A site built around an exposed β-strand poses a mixed chemical problem. The strand's backbone needs hydrogen-bond partners, the arginine and histidine in and just beyond it need compatible neighbours, and the adjoining helical surface needs side chains of the right shape. Here that site belongs to a bacterial putative iron-only hydrogenase system regulator, and the binder is a 70-residue minibinder.

The target sequence, which may be one domain of the protein, is: MNESQIRLLGVLIKQRQNVATQVQELLTRYGCSIKTRLGMHEATDDRCAPHGLIILELTGASEDMLKLESELNALPGVDAKNITFDL

The starting binder is: MVEILEFDSAEEIVEEAKRRLDSPYEDLDEEYIKDSLKKHGTTEIYVYKDKAVVLKYDKETGKYILKVYT

All structures and binding effects here are computed rather than measured, so they may be mistaken. I label target residues as the target's, and all others belong to the binder.

At the start, the binder's second strand pairs with the target strand through the backbones of T43, I45 and V47. From helix 2, Y32 meets target Q24 and R37, while H40 rests against target G31 and C32. Among the loop residues, T42 sits on target I34 and T36, and Y25 and E26 reach target H41. Each mutant is made from, and compared with, the best design so far, which I call the working design.

Given E26→V and T43→I, the model would expect diminished binding. Beforehand, E26 hydrogen-bonds to target H41, and T43 pairs with the backbone of target K35 and R37 while touching target T36. The mutant cannot be placed reliably on the target, so there are no new contacts to interpret, and neither mutation can be singled out. Both are dropped.

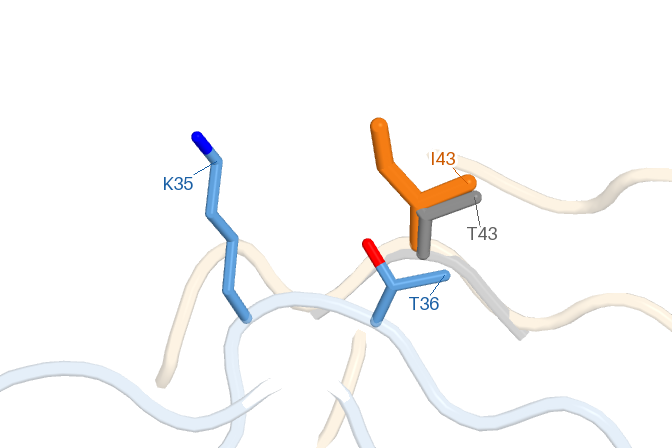
T43→I beside target K35 and T36, with the old side chain in gray, the new one in orange and target residues in blue. Dashes in these pictures mark polar contacts in a single prediction; a bond that most other predictions lack is treated as absent in the text.

The E26→S, E44→W variant should bind the target about as well as the working design. Serine gives up the loop's hydrogen bond to target H41. On the strand, tryptophan still lies against target R37 but cannot form the salt bridge that glutamate makes. Aromatic packing may make up for the lost polar contacts, or those contacts may be worth little. The starting design stays.

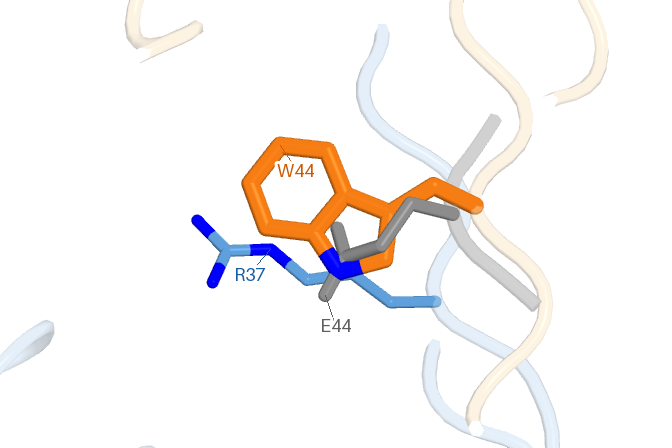
E44→W next to target R37.

Carrying Y46→E, the binder is predicted to bind better than the working design. Tyrosine at this strand position only grazes target R37 and G39, whereas glutamate forms a salt bridge with target R37 and a hydrogen bond to target H41. A carboxylate suits a spot between a cation and a hydrogen-bond donor, which probably explains the gain. Target H41 also changes partners, losing contacts with Y25 and E26 but gaining a backbone hydrogen bond with V47 and packing from Y48. The mutation is kept.

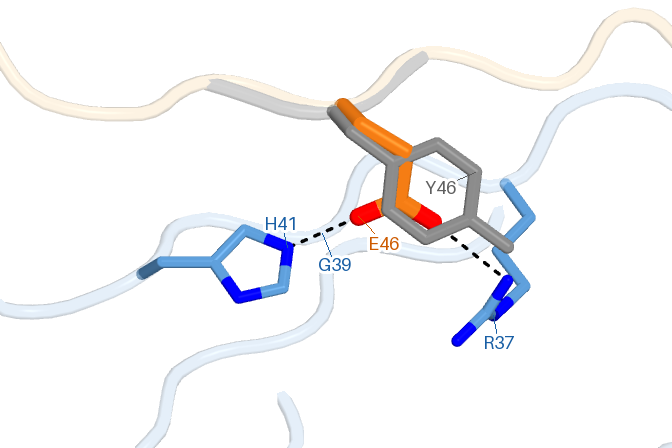
Y46→E with target R37, G39 and H41.

Against the target, P24→L with S36→M makes for a better binder in the model. Loop position 24 only brushes target R47 with either side chain. On helix 2, however, a serine with no lasting contact becomes a methionine lying across target L27, G31 and I34. Glycine leaves room on a helix surface, and a flexible nonpolar side chain can fill it. Nearby, D35 now meets target T28, and in the loop Y25 regains target H41. Methionine looks like the main contributor, though this pair doesn't isolate it. Both mutations carry forward.

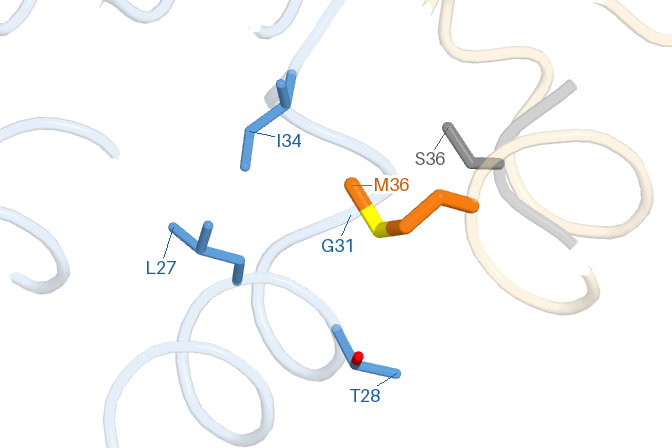
S36→M with target L27, T28, G31 and I34.

The binder is altered by Y25→K and H40→I. Its predicted grip on the target is thereby greatly loosened. In the working design, Y25 hydrogen-bonds to target H41, and H40 to the backbone of target T28 and C32. Isoleucine's side chain cannot make such bonds, and lysine brings positive charge toward an already basic region. Either could hurt, but without a trustworthy model of this complex both ideas remain guesses. Neither mutation is kept.

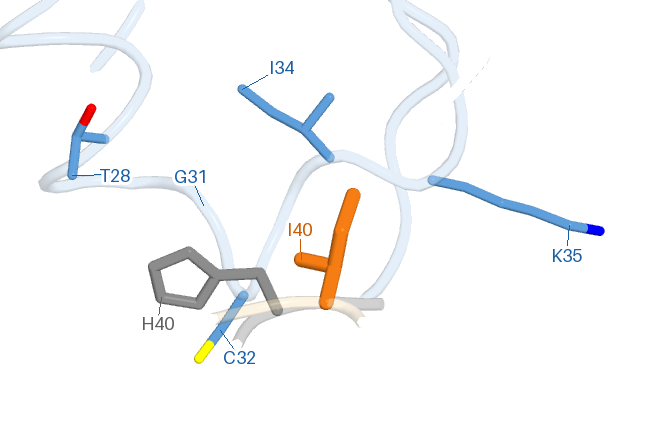
H40→I, laid onto the earlier design's pose, with target T28, G31, C32, I34 and K35.

Introduced into the working design, E26→L and D35→K produce a computed loss in binding. E26, by now only skimming the target, becomes a leucine resting on target H41, and lysine touches target T28 just as aspartate does. These contacts don't explain the loss. The pair is discarded.

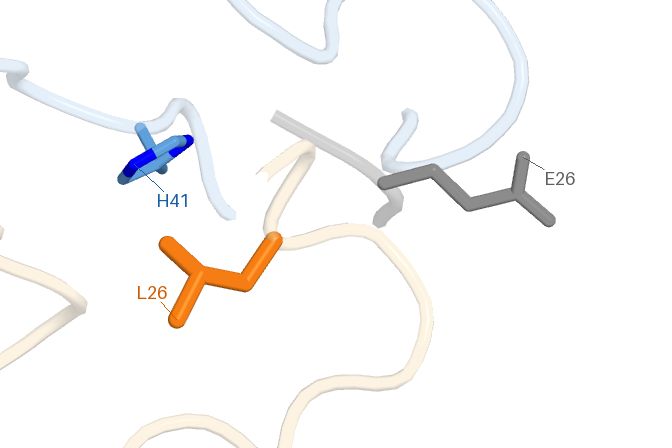
E26→L near target H41, with the old binder laid onto the new pose.

Given Y25→H, the model would expect essentially unaltered binding. Tyrosine packs against target H41 and hydrogen-bonds to it, while histidine makes no persistent contact at all. Since this mutation comes alone, it suggests that those attractive-looking tyrosine contacts contribute little overall. The working design is unchanged.

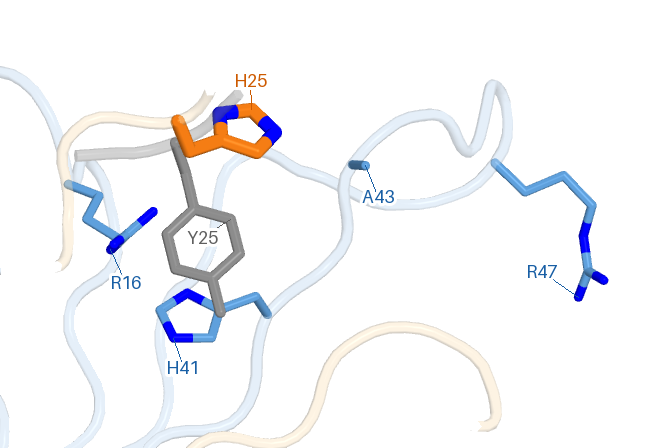
Y25→H with target R16, H41, A43 and R47.

The D35→Q, M36→S variant should bind the target far less tightly than the working design. Serine leaves the patch at target L27, G31 and I34 without its methionine, and glutamine hardly reaches target T28. Farther off, E46 loses its salt bridge to target R37. Together with the earlier gain, this points to M36 as an anchor, although position 35 may share the blame. Both mutations are rejected.

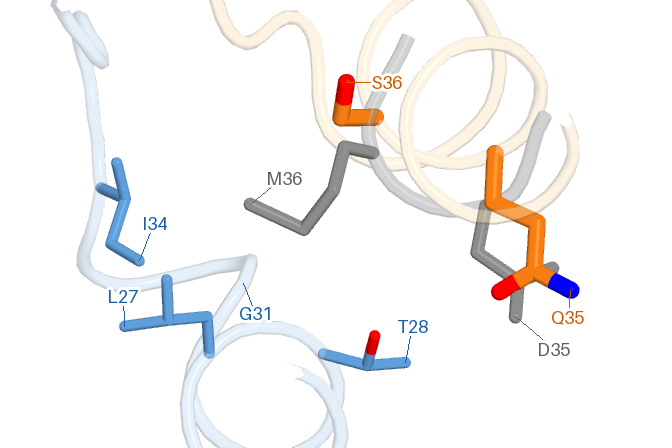
M36→S and D35→Q with target L27, T28, G31 and I34.

Carrying Y25→T and E44→F, the binder is expected to bind better than the working design. Threonine lets go of target H41, and its backbone hydrogen-bonds to target R16. Phenylalanine gives up the salt bridge to target R37 but still packs against that residue, while Y32 stops doing so. An aromatic face suits arginine's flat guanidinium group, and with E46 supplying a countercharge, a second acid on the strand may be unnecessary. The earlier tryptophan, which brings no gain, has no E46 beside it. Credit can't be divided between the two mutations, and both are kept.

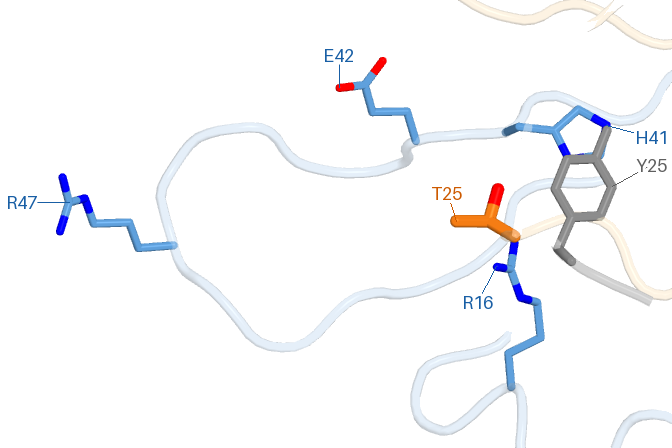
Y25→T with target R16, H41, E42 and R47.

Against the target, T42→F makes for a much worse binder by prediction. In the loop leading into the paired strand, threonine hydrogen-bonds to the backbone of target I34 and nestles against target I34 and T36. Phenylalanine has no hydroxyl and is much larger, so a poor fit is plausible, but the mutant yields no dependable structure to check. T42 stays.

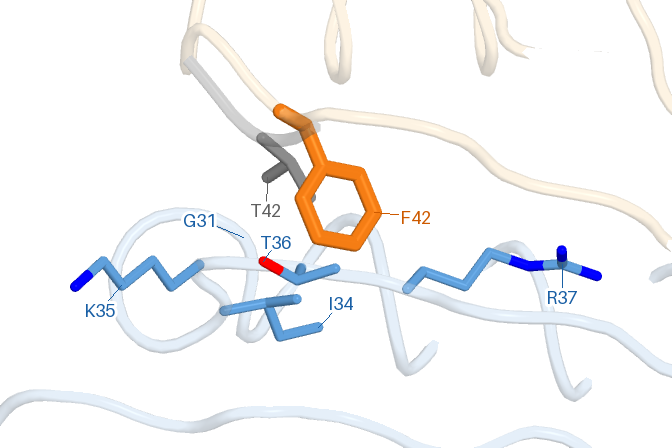
T42→F with target G31, I34, K35, T36 and R37.

The binder is altered by E26→P and H40→K. Its modelled grip is thereby loosened a great deal. In the current working design, E26 forms a salt bridge with target R37, which proline cannot replace. Lysine preserves histidine's hydrogen bond to the backbone of target T28 and its contact with target G31, and adds target C32, although D35 comes off target T28. The lost salt bridge is an obvious suspect, but this pair alone can't establish the cause. Neither mutation is adopted.

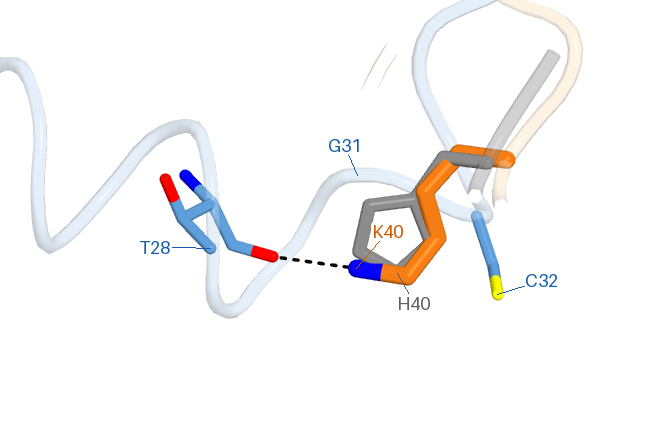
H40→K with target T28, G31 and C32.

Introduced into the working design, V14→A and H40→K produce a predicted loss in binding. Position 14, on helix 1, has no stable target contact before or after. Lysine again keeps histidine's contacts, while M36 slips off target I34. Lysine may be a poor substitute for the compact ring, or alanine may weaken the binder's own packing. The mutant is set aside.

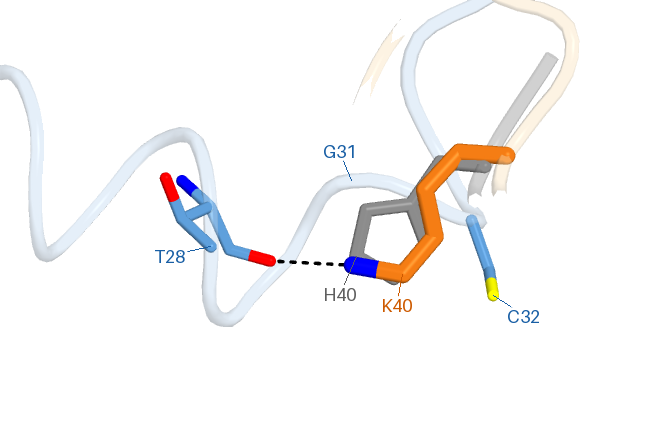
H40→K beside target T28, G31 and C32.

Given T42→W, the model would expect diminished binding. Tryptophan reaches more of the target than threonine, lying against target L27, G31, I34 and R37 and hydrogen-bonding to the backbone of target G31 and I34. But M36 loses target L27 and G31, and D35 loses target T28. The large ring seems to compete for surface that helix 2 already covers, so its extra contacts come at a neighbour's expense. Threonine is retained.

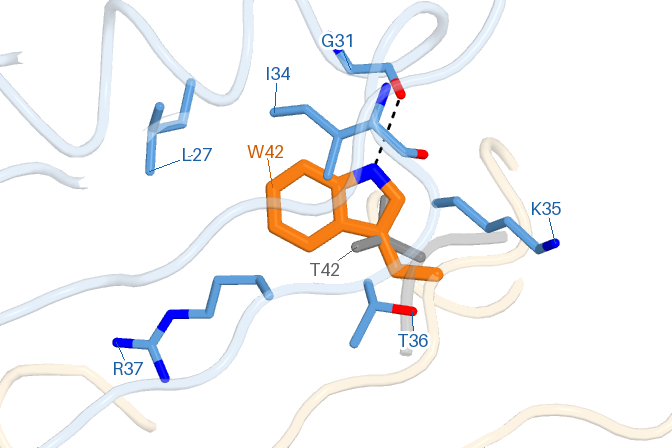
T42→W with target L27, G31, I34, K35, T36 and R37.

The D22→G, H40→K variant should bind far less tightly than the working design. Loop position 22 doesn't engage the target in either form, though glycine could make the loop floppier. Lysine makes the same contacts as before, while D35 loses target T28 and M36 loses target I34. H40→K now accompanies a loss with three different partners, each time disturbing a helix 2 contact. That implicates it without testing it alone. Both mutations are dropped.

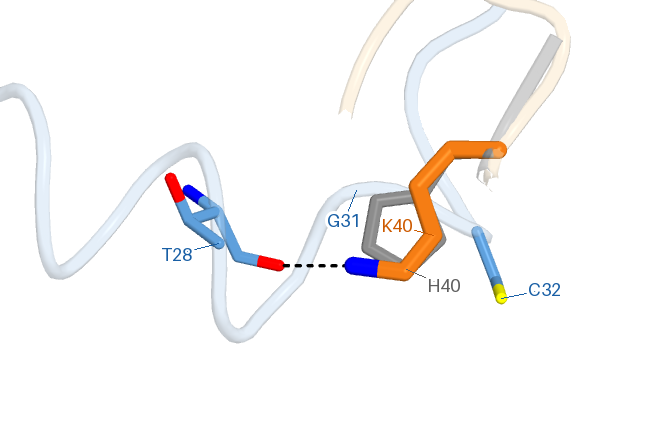
H40→K shown with target T28, G31 and C32.

Carrying F44→Y and Y48→D, the binder is predicted to bind worse than the working design. Tyrosine at 44 stays against target R37 and adds a hydrogen bond to it. Farther along the strand, aspartate scarcely reaches target H41, which the Y48 ring had covered, and M36 also loses target L27 and G31. The lost packing plausibly outweighs the new bond, though the two mutations aren't separated. Neither is kept.

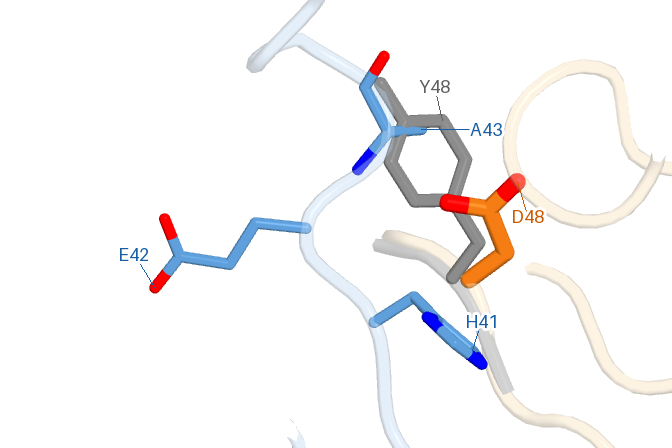
Y48→D with target H41, E42 and A43.

Against the target, D35→G with F44→R makes for a worse binder in the calculation. Arginine still lies along target R37, but now two positive charges sit close together. Glycine gives up target T28 and tends to destabilize helices, and both Y32 and M36 lose some packing. Either change could be responsible, and a new salt bridge from D27 to target R37 apparently doesn't compensate. The working design stands.

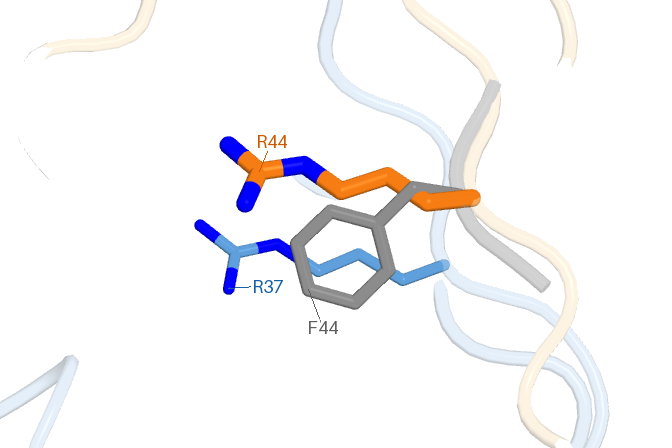
F44→R next to target R37.

The binder is altered by E26→P and D35→A. Its expected grip stays about as it was. Proline trades the salt bridge with target R37 for contact with target H41, and alanine only grazes target T28. Neither acid seems essential, which shifts suspicion for the earlier E26→P, H40→K loss toward the lysine. With no clear gain, the pair isn't adopted.

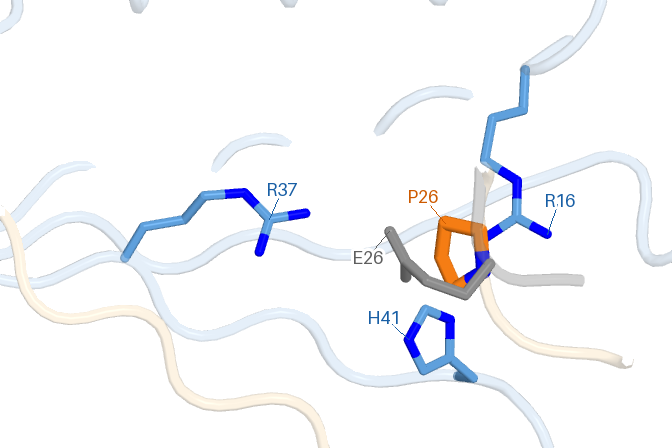
E26→P with target R16, R37 and H41.

Introduced into the working design, K39→E and E46→Y produce a large predicted loss in binding. Position 39, on helix 2, holds no steady contact with either charge. Tyrosine at 46 forfeits both the salt bridge to target R37 and the hydrogen bond to target H41, and merely brushes target G39. D35, M36 and H40 lose contacts too. This mirrors the gain from Y46→E alone, so the reversion is the likely cause, although K39→E may add to it. Both are rejected.

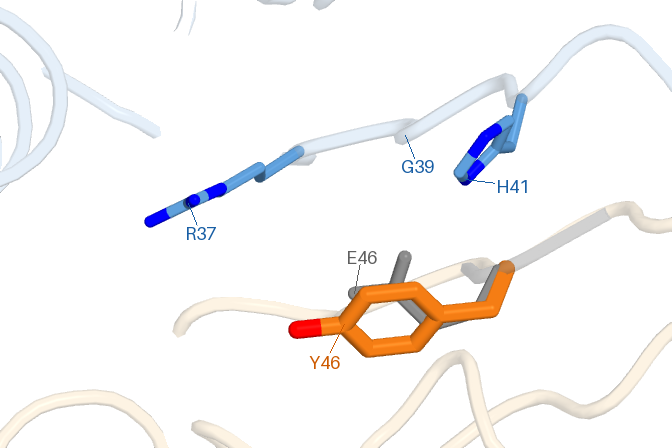
E46→Y with target R37, G39 and H41.

The best design overall carries P24→L, Y25→T, S36→M, E44→F and Y46→E. It is predicted to bind far better than the start, and its interface is modelled with confidence.

Its sequence is: MVEILEFDSAEEIVEEAKRRLDSLTEDLDEEYIKDMLKKHGTTFIEVYKDKAVVLKYDKETGKYILKVYT

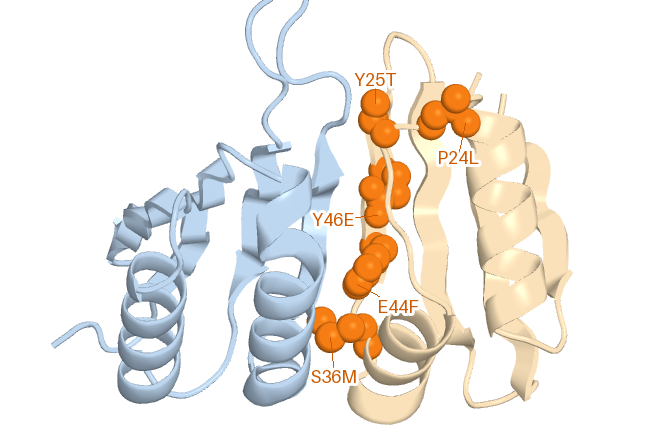
The whole final complex, with the target in pale blue, the binder in pale orange and the side chains that differ from the start as orange spheres.

For this target, the predictions favor a strand that pairs through the backbones of binder positions 43, 45 and 47, with glutamate at 46 to engage target R37 and H41. That glutamate is the only gain shown by a single mutation. Paired mutations support a flexible hydrophobe such as methionine at 36, covering target L27, T28, G31 and I34. More tentatively, they support phenylalanine at 44 against target R37 and tyrosine at 48 against target H41. Histidine at 40 and a small threonine at 42, both hydrogen-bonded to target backbone, are best left in place. Y32 also sits in the interface but is untested.

The predictions are more forgiving at 25, 26 and 35, where some substitutions remove contacts at little cost. They argue against bulky aromatics at 42 and, on paired evidence, against lysine or isoleucine at 40, serine at 36, positive charge at 44 and giving up the acid at 46.